# Sequence changes in a nanobody against a Mesorhizobium DUF982 protein

The target was a DUF982 domain-containing protein from Mesorhizobium.

Target sequence: MHWFDRVSVREIATGQTRGVNSVEAAIEEMQTWPKVGPKLRAAYPVCYGVVAGEEGFTVEQARAAFVAAAKEAKVLRAE

Starting nanobody, numbered sequentially along the chain: QVQLVETGGGLVQPGGSLRLSCTASGFISYHWLDNWVRQAPGKGLEWLSGIFDLIGRLYYADSVKGRFTISRDNAKNTLYLQMNSLQPDDTAVYFCAKGTILVFLLRRGVGDMDYWGQGTQVTVSS

Modelled complex:
């Protein structure tokens, strides 16, 4: 697991807040979003690169990309 | 409900070519990795190739790299496998499958994919 500081998002199916603490969980959550905008498209290669162990990708980059995608999807919640 | 249907299998001579197709219908998520997998008689599942639609990345097993080409037509919701230089040991049932990128990345077994077609037989024989 590639852990990062929690990001809180609205879970689409329930409307409830979900805490996302890893790059793996971020990929799982992004897969539930029906719209595919430019931030979501940009987040997948970064998250993939971290989990695959590719050079040039960090967990912090993946977290930031996930936050941007969550803002785009209008699901980002305050802590 | 997602349905995957493979076509294009058949009998071919060694050195020949075939193009397999997989048409998807029902509720379709673009978040999935699209894959080709085969199973030779009496053997386990062998992952061959995958495409991740959102970023256009292509993946090939070493055993087929250079001979097989994966592609997709998004307008027809159809996945393709162009198979060239076929040899008798390519004889197998070929499946298309959809799964999350995590199944692939965490090296979970090929059988953990979420949706499978029924398969199409490819036989390479003189």
């Amino acid at each position: 697991m590639h852990w990062f500081d929690r990001v809180s998002v609205r879970e689409i199916a329930t409307g409830q807040t979900r805490g996302v603490n890893s790059v793996e969980a971020a990929i799982e959550e992004m897969q539930t979003w029906p719209k595919v905008g430019p931030k979501l498209r940009a987040a997948y290669p970064v998250c993939y690169g971290v989990v695959a162990g590719e050079e040039g990708f960090t967990v912090e980059q993946a977290r930031a990309a996930f936050v941007a995608a969550a803002k785009e999807a209008k699901v980002l919640r305050a802590e | 409900q997602v349905q995957l249907v493979e076509t294009g299998g058949g009998l071919v001579q060694p050195g020949g070519s075939l193009r397999l197709s997989c048409t998807a219908s029902g509720f379709i998520s673009y978040h999935w990795l699209d894959n080709w997998v085969r199973q030779a008689p009496g053997k386990g599942l062998e992952w061959l190739s995958g495409i991740f639609d959102l970023i256009g990345r292509l993946y090939y097993a070493d055993s087929v790299k250079g001979r097989f080409t994966i592609s997709r037509d998004n307008a027809k919701n159809t996945l393709y496998l162009q198979m060239n230089s076929l040899q008798p040991d390519d004889t197998a049932v070929y499946f298309c499958a959809k799964g999350t990128i995590l199944v692939f990345l965490l090296r979970r077994g090929v059988g953990d994919m979420d949706y499978w077609g029924q398969g199409t037989q490819v036989t390479v024989s003189s």

All structures and effects on binding reported here came from computation rather than measurement.

## 1. p.Tyr30Asn

This design replaced Tyr30, a CDR1 residue without consistent target contact. The binder was predicted to be on par with the starting design, which remained the incumbent. The complex could not be modelled reliably, leaving the contacts of Asn30 unknown.

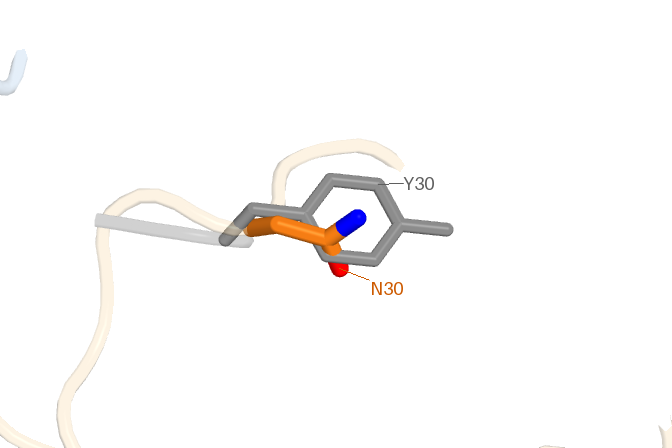
Close-up of p.Tyr30Asn, with the old side chain gray and the new one orange; target residues, otherwise blue, are too distant to appear. Throughout, dashed lines are the polar contacts of just the one model drawn; the discussion ignores those that don't recur across predictions.

## 2. p.Tyr30Asn/p.His31Gly/p.Ile101Leu

Two changes accompanied p.Tyr30Asn. His31 in CDR1 had touched target Gln31, Leu40 and Tyr44, hydrogen bonding to Tyr44 and the Trp33 backbone, while Ile101 in CDR3 had touched target Tyr48. The predicted effect was much stronger binding, and this design became the incumbent.

In a shifted pose, Asn30 hydrogen bonded to target Tyr44 and the backbones of Met30, Gln31 and Trp33. The Gly31 backbone bonded to target Gln31, and Leu101 still met target Tyr48. Removing histidine may have opened this polar site to asparagine's amide, although no single change could be credited.

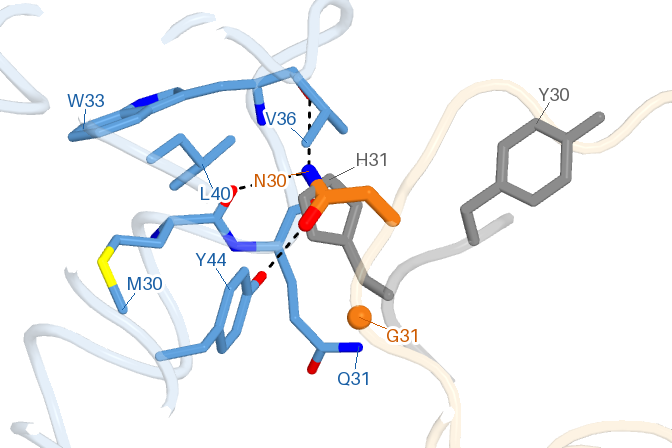
The p.Tyr30Asn/p.His31Gly changes with target Met30, Gln31, Trp33, Val36, Leu40 and Tyr44.

## 3. p.Asn30Pro

Proline replaced Asn30, the center of the CDR1 hydrogen bond network. Modelling suggested that this rendered the nanobody far less potent at binding. Pro30 retained only a contact with target Val36, probably because proline has neither a polar side chain nor a backbone NH to sustain the network.

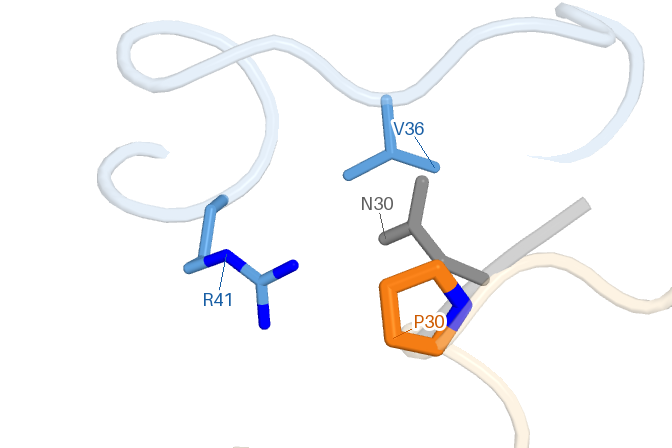
The p.Asn30Pro change with target Val36 and Arg41, the old binder overlaid on the new pose.

## 4. p.Trp32Tyr/p.Val103Ser

Trp32 in CDR1 had grazed target Gln31, and Val103 in CDR3 had lacked a steady partner. The pair gave a better predicted binder, which became the incumbent.

Neither new residue added contacts. Elsewhere, hydrogen bonds formed from binder Ser29 to target Gln31 and from binder Tyr59 to target Tyr48, while some backbone bonds disappeared. The benefit may therefore have been indirect, through loop positioning.

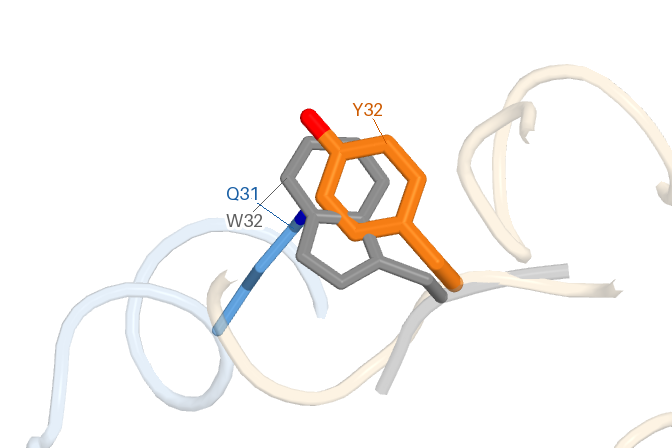
The p.Trp32Tyr change beside target Gln31.

## 5. p.Arg57Tyr/p.Leu105Tyr

Arg57 in CDR2 had formed a salt bridge with target Glu54 and leaned against Tyr48; Leu105 in CDR3 had covered target Tyr48, Val51 and Ala52. Compared with the incumbent, the design showed a large loss of computed affinity.

Tyr57 only brushed target Pro45, and Tyr105 missed target Val51. The lost charge pairing, a poorly fitting ring at binder position 105, or both could have been responsible.

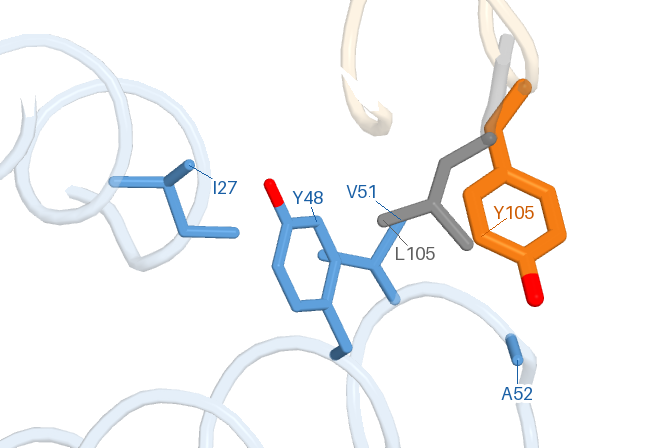
The p.Leu105Tyr change with target Ile27, Tyr48, Val51 and Ala52.

## 6. p.Ser29Leu/p.Thr100Lys

Ser29 in CDR1 had hydrogen bonded to target Gln31, which Thr100 in CDR3 also touched. Modelled target engagement was comparable to that of the incumbent, which was retained. Leu29 lost contact, whereas Lys100 stayed against target Gln31. The changes may have been individually neutral or may have cancelled.

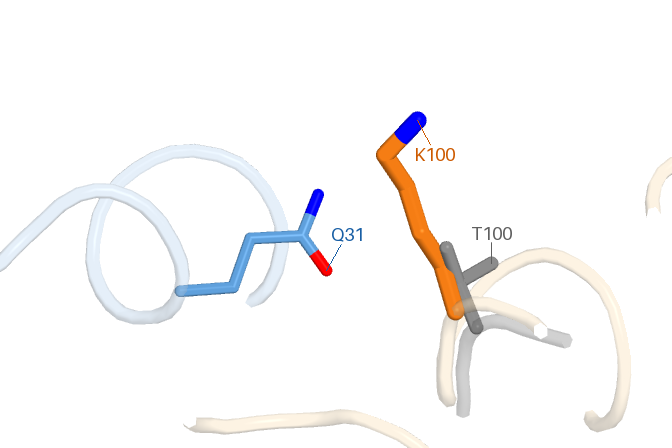
The p.Thr100Lys change beside target Gln31.

## 7. p.Phe52Asn/p.Ile55Val/p.Arg107Gly

In CDR2, Phe52 had rested on target Tyr44, and Ile55 on target Tyr44, Pro45 and Tyr48. Arg107 in CDR3 had made no lasting contact. Binding was predicted to be far looser than the incumbent's.

Val55 kept the same partners, but neither Asn52 nor Gly107 engaged the target, and CDR1 lost bonds to target Gln31. Altered packing or loop flexibility could have contributed.

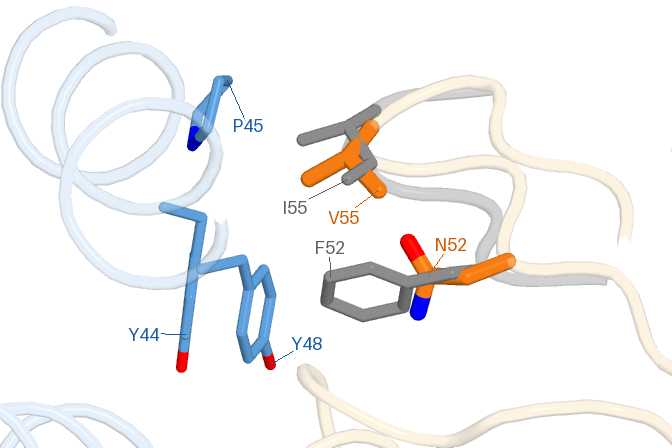
The p.Phe52Asn/p.Ile55Val changes with target Tyr44, Pro45 and Tyr48.

## 8. p.Tyr32Phe/p.Leu105Lys

Binder Tyr32 had lightly touched target Gln31, and Leu105 had occupied the target patch of Tyr48, Val51 and Ala52. The expected effect was much weaker binding. No dependable pose emerged, so a penalty for placing charged lysine on that hydrophobic patch remained a conjecture.

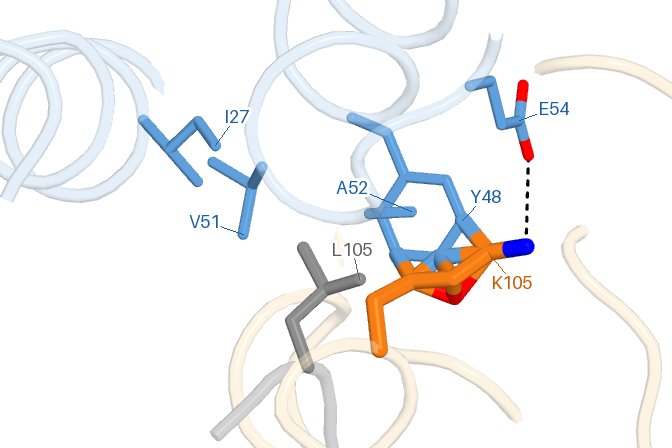
The p.Leu105Lys change with target Ile27, Tyr48, Val51, Ala52 and Glu54.

## 9. p.Phe52Leu

This design changed only binder Phe52, whose ring had lain against target Tyr44. In the model, the change made the nanobody less potent at binding. Leu52 met target Tyr48 instead, and binder Ser29 lost its hydrogen bond. The branched side chain may have fitted between the target tyrosines less comfortably than a flat ring.

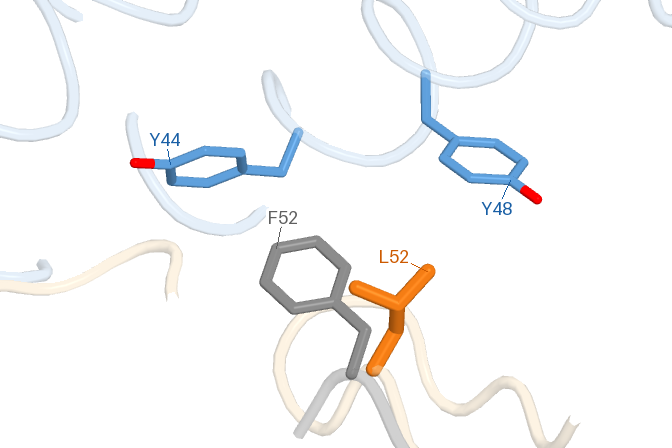
The p.Phe52Leu change with target Tyr44 and Tyr48.

## 10. p.Ser29Leu/p.Tyr59Ile

Binder Ser29 had bonded to target Gln31, while Tyr59 in CDR2 had offered target Tyr48 both packing and a hydrogen bond. The result was a far worse predicted binder. Both changes removed hydroxyl groups, but the pose was too uncertain for contacts to explain the loss.

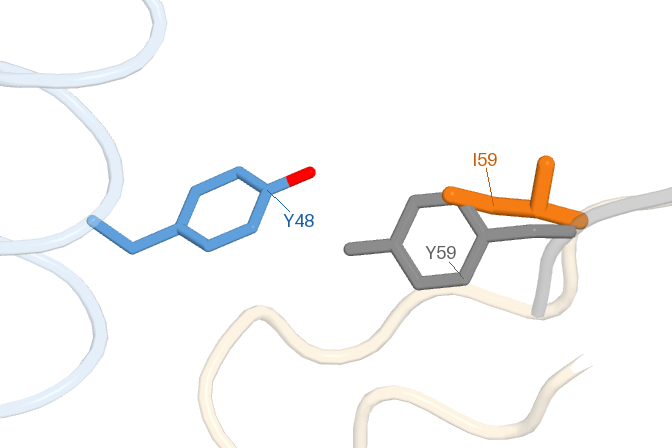
The p.Tyr59Ile change beside target Tyr48, the variant overlaid on the earlier design's pose.

## 11. p.Asn30Arg/p.Thr100Glu

Binder Asn30 had hydrogen bonded to target Met30, Gln31, Trp33 and Tyr44, and Thr100 had touched target Gln31. Relative to the incumbent, predicted affinity fell sharply.

Arg30 preserved much of the network, but neither it nor Glu100 held target Gln31. Disengagement from that residue was a plausible cause, though the changes were not separated.

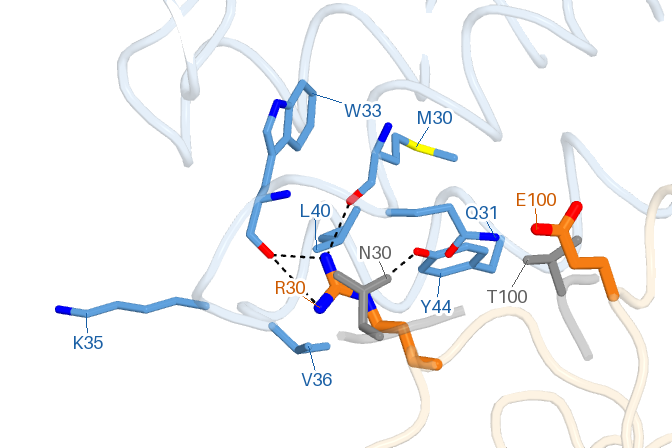
The p.Asn30Arg/p.Thr100Glu changes with target residues including Met30, Gln31, Trp33 and Tyr44.

## 12. p.Asn30Pro/p.Ile55Val

Proline again replaced the binder's hydrogen bonding Asn30, alongside shortening of Ile55, which had spanned target Tyr44, Pro45 and Tyr48. Modelled target engagement was greatly reduced. Pro30 touched only target Val36, and Val55 lost target Tyr44. Judging from design 3, proline alone could have accounted for the decline.

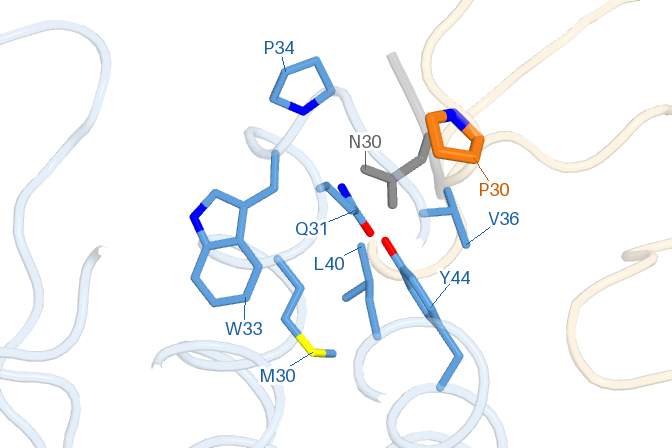
The p.Asn30Pro change with target residues including Met30, Gln31, Trp33, Val36 and Tyr44.

## 13. p.Thr100Lys

Binder Thr100, which had rested against target Gln31, was now changed alone. The design was predicted to bind more tightly and became the incumbent.

Lys100 kept the same partner, so the contacts did not explain the gain; its length or positive charge may have suited the surroundings. The comparison suggested that Leu29 had offset this benefit in design 6, although the hydrogen bond from binder Ser29 disappeared here too.

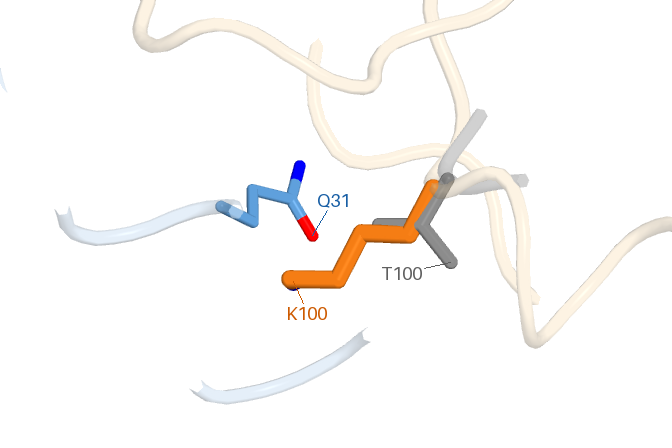
The p.Thr100Lys change next to target Gln31.

## 14. p.Arg57His/p.Lys100Gln

Binder Arg57 had paired with target Glu54 and touched Tyr48, while Lys100 had contacted target Gln31. The computed effect was weaker binding. His57 and Gln100 preserved the packing, but the salt bridge vanished. Reduced positive charge at either position might have explained the result.

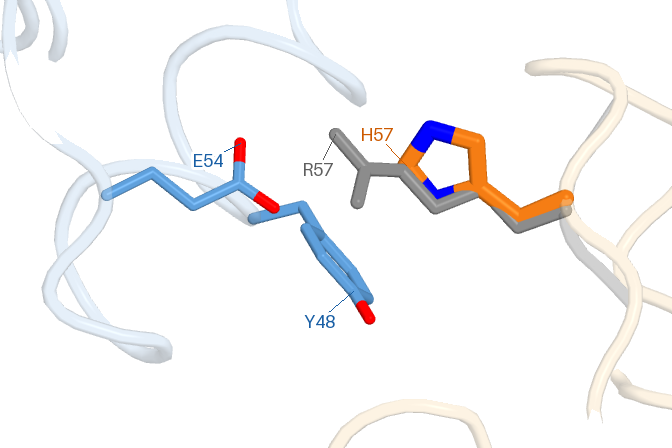
The p.Arg57His change with target Tyr48 and Glu54.

## 15. p.Ser29Asp/p.Tyr32Glu/p.Tyr59Leu

In the incumbent, Ser29 had skimmed target Gln31, Tyr32 had packed against it, and Tyr59 had bonded to target Tyr48. The changes were predicted to render the nanobody much less potent at binding.

Asp29 and Glu32 only grazed target Val36 and Gln31, respectively, and Leu59 disengaged. Binder Asn30 also lost contacts, suggesting that the flanking acidic residues disturbed CDR1.

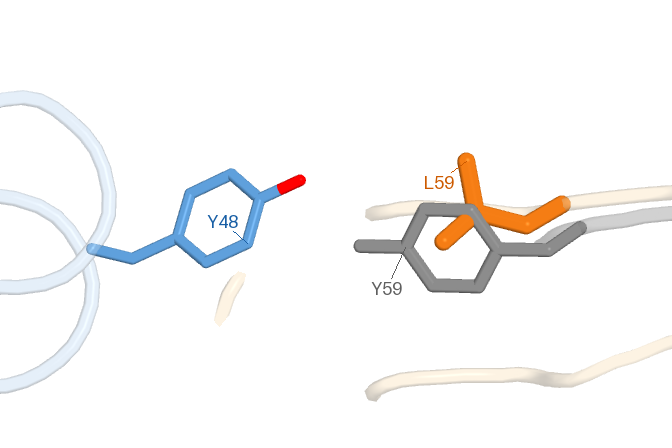
The p.Tyr59Leu change beside target Tyr48.

## 16. p.Phe52Ser/p.Tyr59Leu

The CDR2 rings of Phe52 and Tyr59 had contacted target Tyr44 and Tyr48, respectively. Replacing both gave essentially no change in predicted binding, and the incumbent stayed.

Ser52 made no stable contact, and Leu59 scarcely reached target Tyr48. The contacts did not explain this tolerance, which implied that neither ring was indispensable and pointed toward the CDR1 changes as the problem in design 15.

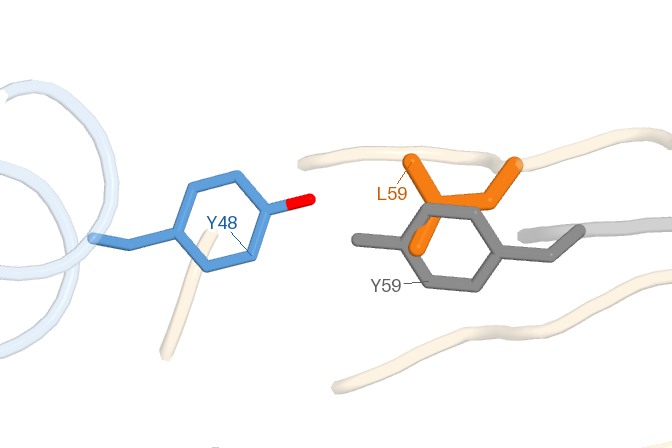
The p.Tyr59Leu change next to target Tyr48.

## 17. p.Lys100Ser/p.Phe104Gln

In CDR3, Lys100 had lain against target Gln31, and Phe104 had made marginal contact with target Tyr48. Against the incumbent, the design showed a large loss of modelled affinity. Ser100 hardly reached target Gln31, and Gln104 had no steady partner. Shortening lysine may have mattered, as may losing a ring that supported the loop.

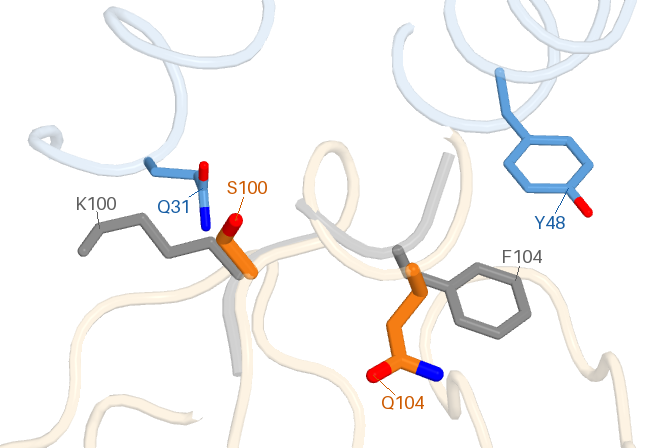
The p.Lys100Ser/p.Phe104Gln changes with target Gln31 and Tyr48.

## 18. p.Ser29Thr/p.Phe52Trp

Both changes enlarged binder residues: Ser29, which had skimmed target Gln31, and Phe52, which had touched target Tyr44. Predicted target engagement was strongly reduced.

Thr29 bonded to the target Gln31 backbone and Trp52 reached target Tyr44 and Tyr48, but binder Asn30, Tyr32 and Ile55 all lost contacts. The added bulk may have displaced these neighbors.

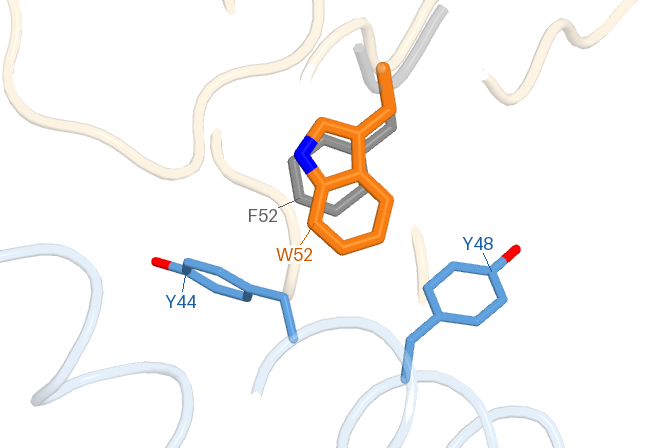
The p.Phe52Trp change with target Tyr44 and Tyr48.

## 19. p.Gly99Gln/p.Leu101Ile

In CDR3, Gly99 had lacked consistent target contact, and Leu101 had touched target Tyr44 and Tyr48. The design was predicted to bind more tightly and became the incumbent.

Gln99 found no steady partner, and the restored Ile101 touched only target Tyr48. The contacts did not explain the gain, although replacing glycine and adding a β-branched residue may have stiffened the loop.

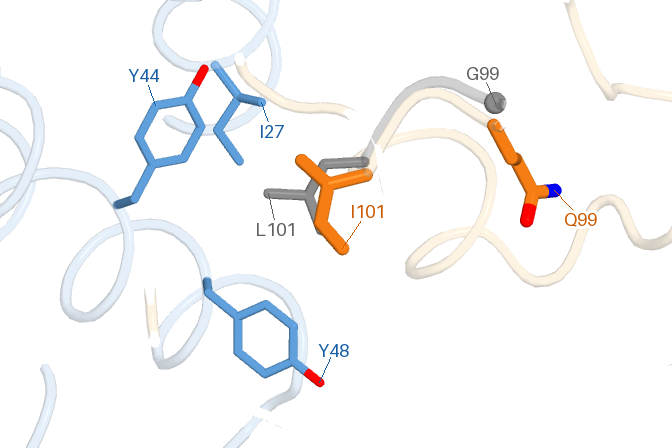
The p.Gly99Gln/p.Leu101Ile changes with target Ile27, Tyr44 and Tyr48.

## Final design and target preferences

Design 19 was the best overall, with far better predicted binding than the start. Its net changes were p.Tyr30Asn/p.His31Gly/p.Trp32Tyr/p.Gly99Gln/p.Thr100Lys/p.Val103Ser.

Final sequence: QVQLVETGGGLVQPGGSLRLSCTASGFISNGYLDNWVRQAPGKGLEWLSGIFDLIGRLYYADSVKGRFTISRDNAKNTLYLQMNSLQPDDTAVYFCAKQKILSFLLRRGVGDMDYWGQGTQVTVSS

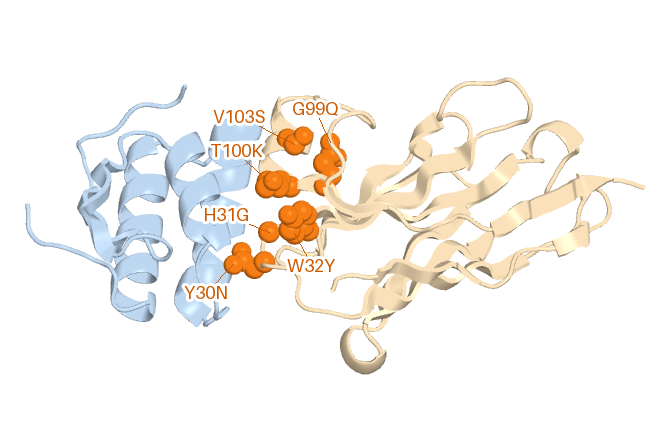
The final complex, with the target pale blue, the binder pale orange and side chains differing from the start as orange spheres.

The predictions favored a compact amide at binder position 30, accompanied by Gly31, to hydrogen bond with target Tyr44 and the backbone around Met30 and Trp33. They preferred lysine to threonine at position 100, against target Gln31, and favored designs retaining Arg57 opposite target Glu54.

Hydrophobic binder residues covered the target helices: Leu54, Ile55 and Ile101 around target Tyr44 and Tyr48, and Leu105 on target Tyr48, Val51 and Ala52. Binder Leu102 met target Glu24, Ile27 and Glu28 but, like Leu54, was never varied. Binder Phe52 and Tyr59 added aromatic packing, although one joint replacement was tolerated.

The predictions most directly disfavored proline at binder position 30 and leucine at 52. On evidence from combined changes only, they also argued against arginine at 30, acidic residues at 29, 32 or 100, tryptophan at 52, loss of the Arg57 salt bridge, and a bulky or charged side chain at 105.